Scientist: The starting design is an 80-residue minibinder against a DUF4158 domain-containing protein from an unclassified Clostridium.

The target sequence, which may be just one domain of that protein, is: MIKDFNLNLRELQLVYNKSNEAKIGFAVLYKYLQNYGKFPESKEAVSEKSIEFIAKQLKIDGKTYLNYDFNSRNAFFHKEQIREELCFREYSKNDMESIKE

The starting binder is: MFTLEELRSFREKLEKLLTKEFWEKFEEKFGSEKSEELDYYLWKAERAIRKLLRDPSNEELAKELEEAVEKIIKKVKEFQ

Folding the sequences together gives this model.
Amino acid sequence: MIKDFNLNLRELQLVYNKSNEAKIGFAVLYKYLQNYGKFPESKEAVSEKSIEFIAKQLKIDGKTYLNYDFNSRNAFFHKEQIREELCFREYSKNDMESIKE
Amino acid sequence: MFTLEELRSFREKLEKLLTKEFWEKFEEKFGSEKSEELDYYLWKAERAIRKLLRDPSNEELAKELEEAVEKIIKKVKEFQ
Repeated sequence: MIKDFNLNLRELQLVYNKSNEAKIGFAVLYKYLQNYGKFPESKEAVSEKSIEFIAKQLKIDGKTYLNYDFNSRNAFFHKEQIREELCFREYSKNDMESIKE
Repeated sequence: MFTLEELRSFREKLEKLLTKEFWEKFEEKFGSEKSEELDYYLWKAERAIRKLLRDPSNEELAKELEEAVEKIIKKVKEFQ
């Protein structure tokens, strides 16, 4: 049910760089954009099961998500970072396909 | 100021230094705001490197990278 929100090793490294209070919020924004093509409209748009699944992977308290402000200065930076990272991964995939010759 | 070899070496050194343990200790010592600042400049540096690999003679990107690297080094030295 929530395996679309699995964090691979590279994604975990990105999350570990974030402050403890921002880790779950960042991971949610990343996986939500990756899976739905847009950021969630509010924190309540993200299911509690998804939040718990991410928190368990990170081995931290899911309640820290309550303190992450989607409209803070750090959140705007995180959203920009996520857009660039996901755009870069798409570009790299295309380059690998064209190199096959 | 930077060659591509220097940038690659710098990136590799940072990856070895910036472990999960490093981030936990850095935030404990300096707080979450300083931790987010270091992460921001690391991201700016990486973004600039990715663009420079496609456009190596871009002086604006080189300057952006140089400024980010200076900020990273300063913050890492404050920790050590």

How does it sit on the target?

Colleague: All the structures and binding effects here are computed predictions, not measurements. The binder's second helix lays Lys20, Trp23 and Glu27 along the target stretch from Tyr16 to Asn20. From its third helix, Glu36 and Asp39 meet the same stretch, while Tyr40, Trp43, Arg47, Arg50 and Arg54 follow the target's helical surface from Phe77 to Tyr91.

Scientist: Taking that as the baseline, what does changing serine 35 to threonine do?

Colleague: Binder Ser35, in the third helix, only grazes target Asn17. Predicted binding is improved, and this variant becomes the baseline. Threonine rests against target Ser19, so its extra methyl group probably fills a little space at the interface.

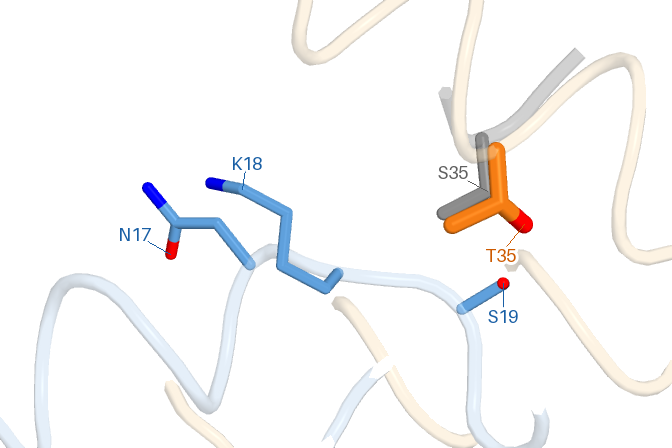
Serine 35 to threonine, with the old side chain gray, the new one orange, and target Asn17, Lys18 and Ser19 blue. Throughout, dashed lines are the polar contacts of just the one model drawn; the text goes by what most predictions agree on, which may be fewer bonds.

Scientist: What about glutamate 36 to aspartate together with aspartate 39 to glutamate?

Colleague: Binder Glu36 hydrogen-bonds to target Ser19 and His78 and touches Asn74. Binder Asp39 lies against target Asn17 and forms a salt bridge with Lys18. The variant is predicted to bind far worse, so the baseline stays. The salt bridge survives, but Asp36 bonds to target Asn74 in place of His78. The binder shifts, and its Lys20 and Trp23 lose contact with target Tyr16. Since the charges are the same, side-chain reach seems to matter.

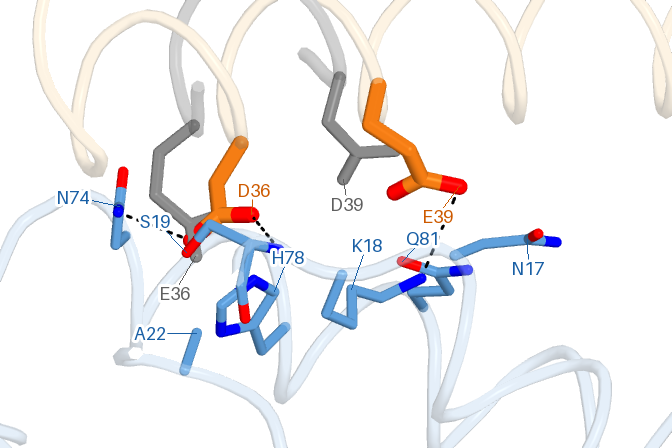
Glutamate 36 to aspartate and aspartate 39 to glutamate, with target Lys18, Ser19, Asn74 and His78.

Scientist: And glutamate 33 to aspartate with arginine 47 to methionine?

Colleague: In the binder's third helix, Glu33 has no lasting target contact, while Arg47 forms a salt bridge with target Glu84. Predicted binding is essentially unchanged, and neither replacement is kept. Asp33 stays unengaged and Met47 still leans on target Glu84, suggesting that the charge pairing is dispensable.

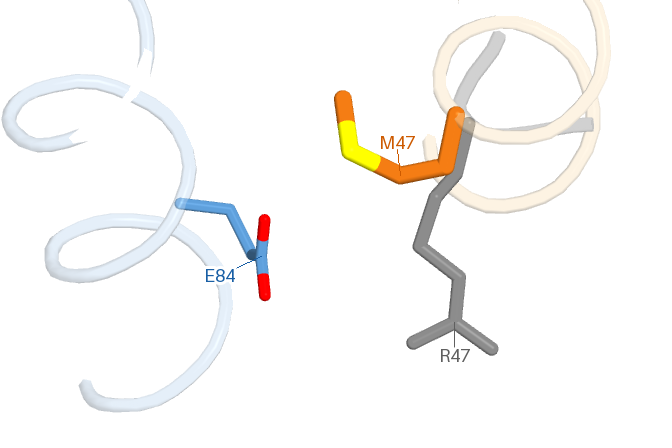
Arginine 47 to methionine, beside target Glu84.

Scientist: What happens with glutamate 36 to aspartate alone?

Colleague: Binder Glu36 links target Ser19 and His78 through hydrogen bonds. Shortening it is predicted to be harmful, so glutamate stays. Aspartate holds Ser19 but loses the bond to His78, and binder Trp23 comes away from target Tyr16 and Asn17. New links to target Arg73 and Glu80 apparently cannot compensate. The earlier pair fares worse still, which suggests that Glu39 adds harm alongside Asp36.

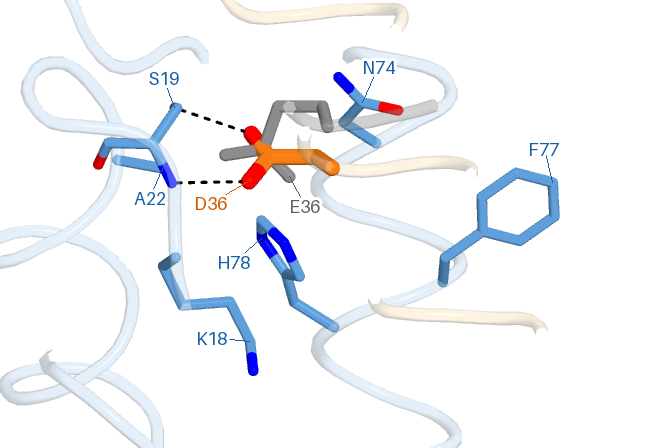
Glutamate 36 to aspartate, with target Ser19, Asn74 and His78.

Scientist: How does tryptophan 23 to lysine fare?

Colleague: Binder Trp23, in the second helix, lies against target Tyr16 and Asn17 and hydrogen-bonds to the latter. Predicted binding is greatly reduced, and the variant is dropped. It has no reliable modelled placement, so its contacts are unknown. A flexible, charged chain is plausibly a poor substitute for a broad ring.

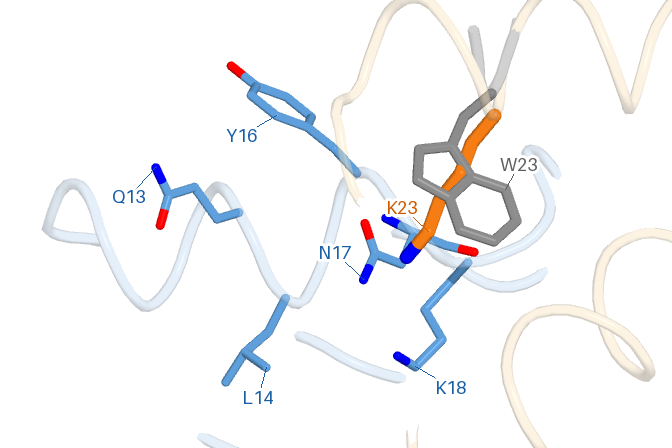
Tryptophan 23 to lysine, overlaid on the baseline pose near target Tyr16, Asn17 and Lys18.

Scientist: And glutamate 27 to isoleucine?

Colleague: One turn along that helix, binder Glu27 touches target Ser19 and Asn20 and hydrogen-bonds to the Asn20 backbone. This variant is predicted to bind far worse and is set aside. How it would sit is uncertain, but an isoleucine side chain cannot make that hydrogen bond, which may account for the loss.

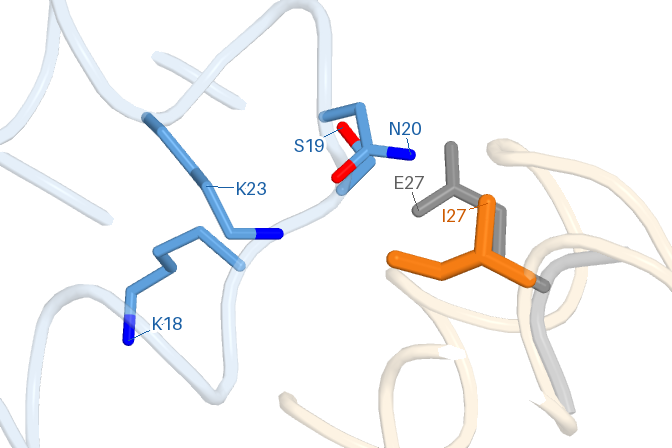
Glutamate 27 to isoleucine, overlaid on the baseline pose near target Ser19 and Asn20.

Scientist: What about aspartate 39 to serine?

Colleague: Binder Asp39 contacts target Asn17 and pairs with the positive charge of Lys18. The replacement is predicted to be helpful and joins Thr35 in the baseline. Serine hydrogen-bonds to target Lys18 and to both the side chain and backbone of Asn17, although binder Trp23 loses its own bond to Asn17. A small hydroxyl seems to suit this polar spot better than a carboxylate, which is costly to strip of water.

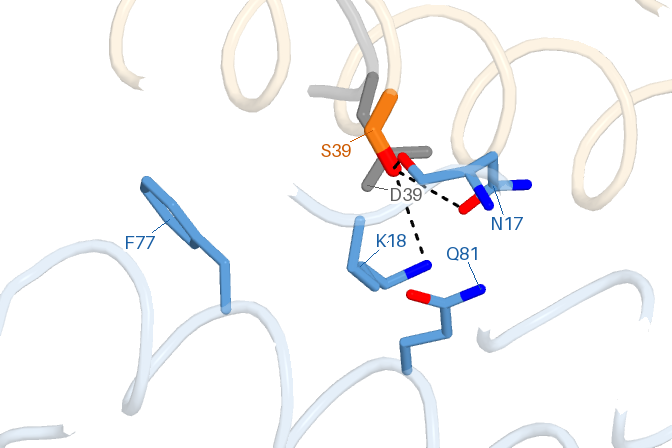
Aspartate 39 to serine, with target Asn17, Lys18, Phe77 and Gln81.

Scientist: What comes of lysine 20 to tyrosine plus threonine 35 to leucine?

Colleague: Binder Lys20 rests on target Tyr16, and binder Thr35 on target Ser19. Predicted binding is reduced, so neither is carried forward. Both contacts persist, and leucine also reaches target Lys18. The contacts don't explain the decline, and neither replacement can be singled out.

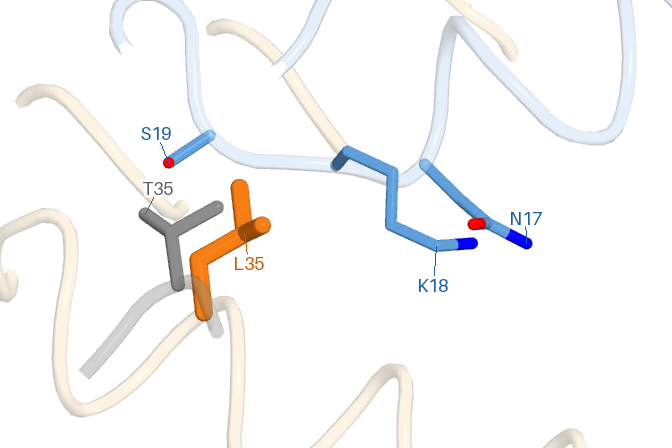
Threonine 35 to leucine, with target Asn17, Lys18 and Ser19.

Scientist: And tryptophan 23 to phenylalanine with serine 32 to glycine?

Colleague: Binder Trp23 still lies against target Tyr16 and Asn17, while binder Ser32, in the third helix, only brushes target Ser19 and Glu21. The variant is predicted to bind better, and both replacements enter the baseline. Phe23 keeps the Asn17 contact, Gly32 skims Ser19, and binder Ser39 now meets target Phe77. With tryptophan's hydrogen bond already gone, a smaller ring may suffice, but the gain could come from either replacement.

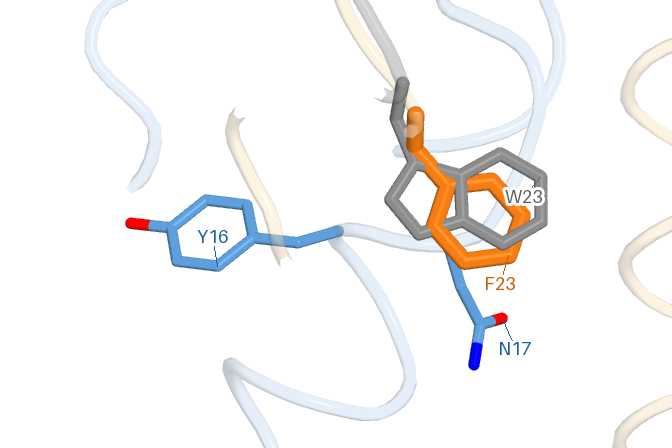
Tryptophan 23 to phenylalanine, beside target Tyr16 and Asn17.

Scientist: What does serine 9 to glycine do?

Colleague: Ser9 sits in the binder's first helix without a stable target contact. The replacement is predicted to be harmless, but is not adopted. Glycine is no more engaged, so the position is probably too remote to matter much.

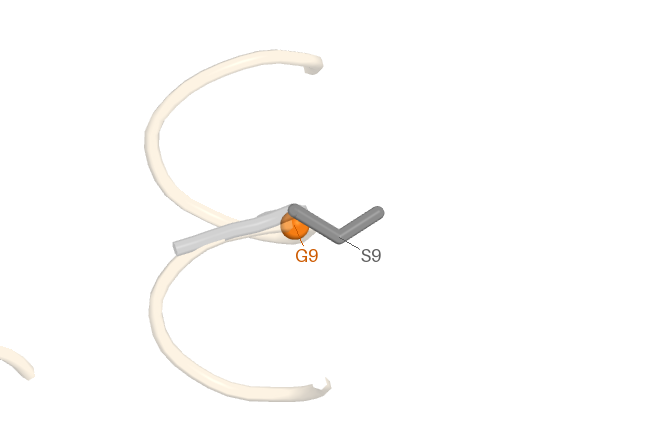
Serine 9 to glycine, with no target residue near enough to draw.

Scientist: How about glutamate 27 to valine with threonine 35 to valine?

Colleague: Both binder residues touch target Ser19, and Glu27 also bonds to the backbone of target Asn20. Predicted binding is sharply reduced, and the baseline stands. Val35 keeps its contact, but Val27 hardly reaches Asn20, and a new salt bridge from binder Glu46 to target Arg10 brings no rescue. Given the isoleucine result, position 27 is the likelier cause, though this pair doesn't isolate it.

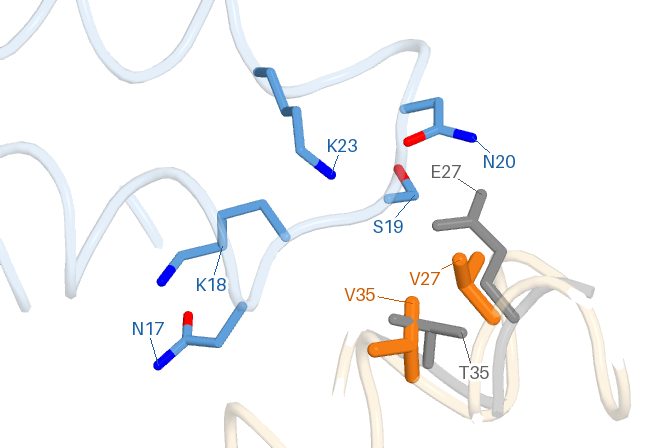
Glutamate 27 to valine and threonine 35 to valine, with target Lys18, Ser19 and Asn20.

Scientist: And arginine 54 to lysine?

Colleague: Far along the third helix, binder Arg54 makes only glancing contact with target Tyr91 in this baseline. Predicted binding is about the same, and arginine stays. Lysine finds no steady partner, which suggests that this edge contributes little.

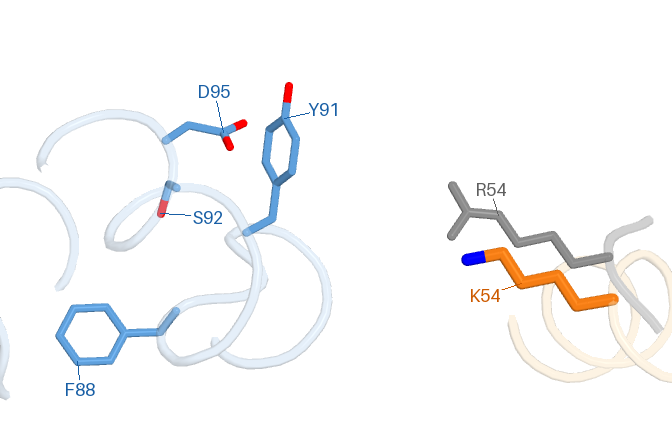
Arginine 54 to lysine, with target Phe88, Tyr91, Ser92 and Asp95.

Scientist: What about phenylalanine 23 to tyrosine with glutamate 27 to tyrosine?

Colleague: Binder Phe23 rests on target Asn17, while binder Glu27 engages target Ser19 and Asn20. The pair is predicted to be very harmful and is dropped. Tyr23 keeps its contact, but Tyr27 hydrogen-bonds to target Glu21 in place of the Asn20 backbone. Binder Ser39 and Trp43 also lose touch with target Phe77. Perhaps the added bulk unsettles the fit, though each replacement's share is unclear.

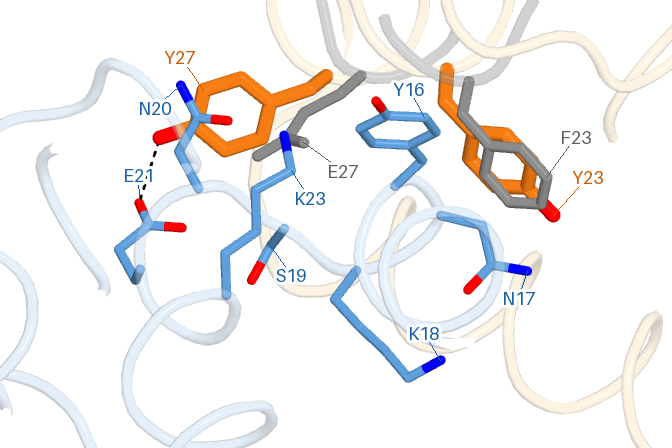
Phenylalanine 23 to tyrosine and glutamate 27 to tyrosine, with target Asn17, Ser19, Asn20 and Glu21.

Scientist: How does lysine 20 to isoleucine turn out?

Colleague: Binder Lys20, in the second helix, lies against target Tyr16. The variant is predicted to bind worse, so lysine remains. Isoleucine also touches Tyr16, but binder Ser39 and Trp43 part from target Phe77. Lysine's flexible chain may fit here more easily than a branched or rigid one, which would also agree with the earlier variant carrying Tyr20.

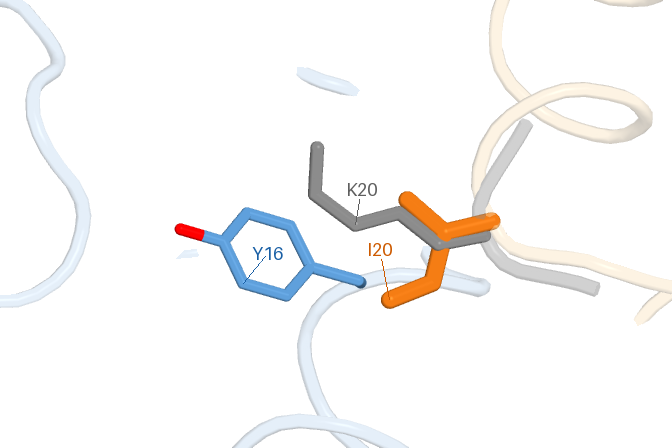
Lysine 20 to isoleucine, beside target Tyr16.

Scientist: And glutamate 36 to proline?

Colleague: Binder Glu36 bonds to target Ser19 and His78 while touching Lys18 and Asn74. Predicted binding is greatly reduced, and the replacement is rejected. No dependable arrangement of the complex emerges. Proline cannot supply those hydrogen bonds and may distort the third helix too.

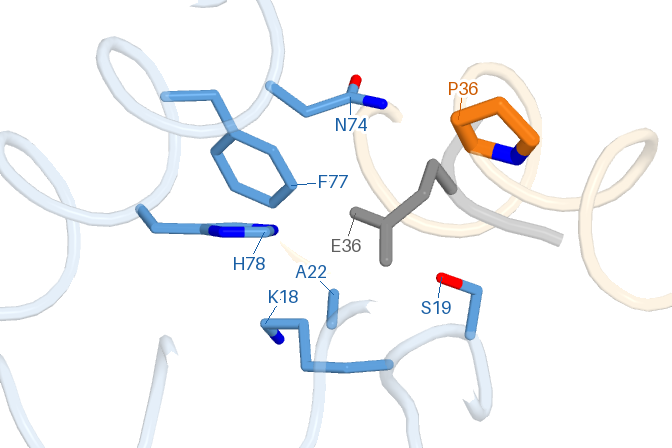
Glutamate 36 to proline, overlaid on the baseline pose near target Ser19, Asn74 and His78.

Scientist: What does arginine 54 to methionine do?

Colleague: Binder Arg54 just brushes target Tyr91. Predicted binding is effectively unchanged, and the baseline is retained. Methionine touches that ring just as lightly, again suggesting that the charge here matters little.

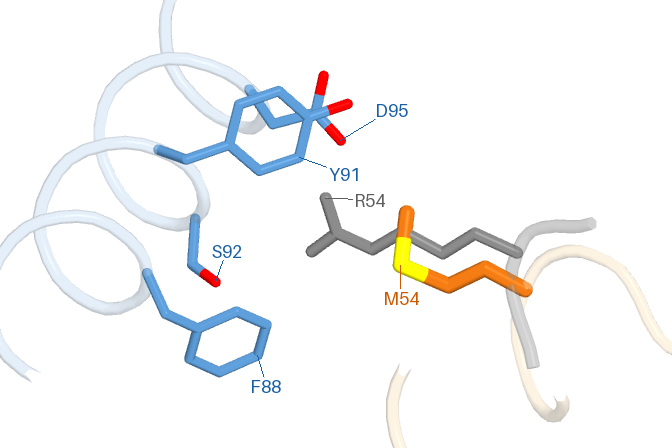
Arginine 54 to methionine, with target Phe88 and Tyr91.

Scientist: And tyrosine 40 to glycine?

Colleague: Binder Tyr40, in the third helix, sits against target Phe77. Removing its side chain is predicted to be harmful, so tyrosine stays. Glycine makes no lasting contact, and binder Ser39 loses Phe77 as well. Lost aromatic packing is the likely reason, and glycine may also loosen the helix.

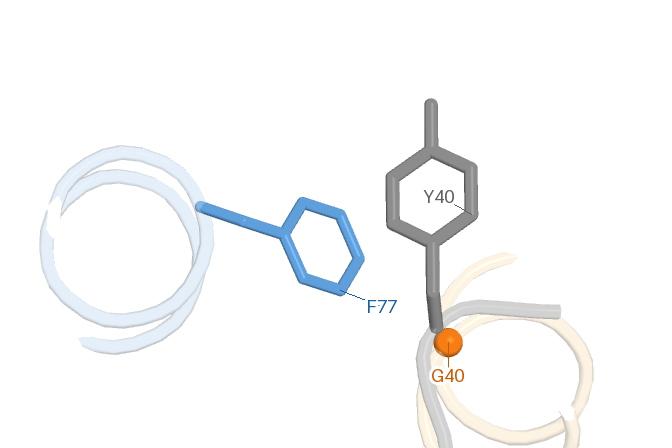
Tyrosine 40 to glycine, beside target Phe77.

Scientist: What about glutamate 27 to leucine with arginine 47 to lysine?

Colleague: Binder Glu27 touches target Ser19 and bonds to the Asn20 backbone, while binder Arg47 forms a salt bridge with target Glu84. The variant is predicted to bind far worse, so neither replacement is kept. Its placement is too uncertain to show contacts. Lysine preserves the charge, and every variant lacking Glu27 fares badly, so leucine is the likelier cause, though it isn't tested alone.

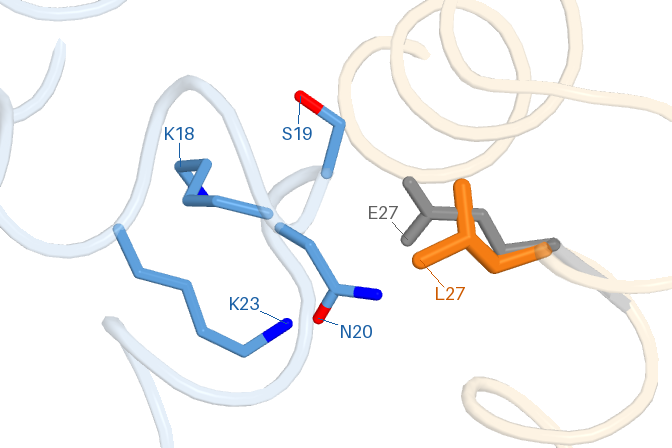
Glutamate 27 to leucine, overlaid on the baseline pose near target Ser19 and Asn20.

Scientist: Which design is best overall?

Colleague: The one combining serine 35 to threonine, aspartate 39 to serine, tryptophan 23 to phenylalanine and serine 32 to glycine. It is predicted to bind far better than the starting design, and its interface is modelled with confidence.

Its sequence is: MFTLEELRSFREKLEKLLTKEFFEKFEEKFGGEKTEELSYYLWKAERAIRKLLRDPSNEELAKELEEAVEKIIKKVKEFQ

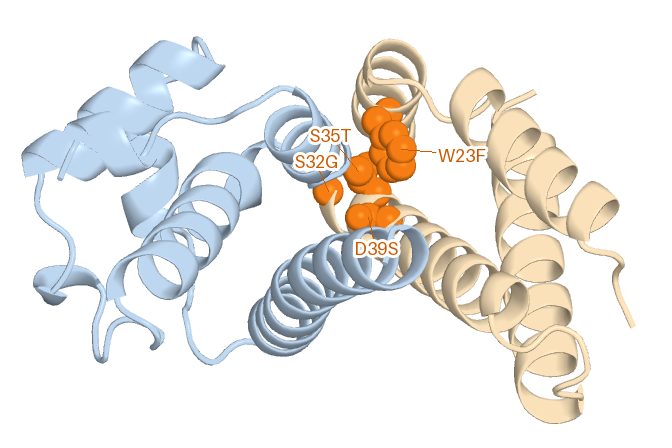
The whole final complex, with the target pale blue, the binder pale orange and side chains that differ from the start as orange spheres.

Scientist: So what does this target want from a binder?

Colleague: The predictions favor well-placed hydrogen bonds to the target stretch from Asn17 to Asn20, supported by aromatic packing. On the binder, that means glutamate at 27 for the target's Asn20 backbone, glutamate at 36 to span target Ser19 and His78, and a small hydroxyl at 39 for target Asn17 and Lys18. Around these, they favor lysine at 20, threonine at 35, a ring at 23 (phenylalanine, seen only alongside Gly32) and tyrosine at 40 against target Phe77. Binder Trp43 also covers that helical surface, though no variant tests it.

Binder positions 9, 33 and 54 tolerate the replacements tried, and 47 accepts methionine. The predictions argue against shortening Glu36 or making it proline, putting a hydrophobic side chain at 27, using lysine at 23 or isoleucine at 20, and stripping the ring from 40.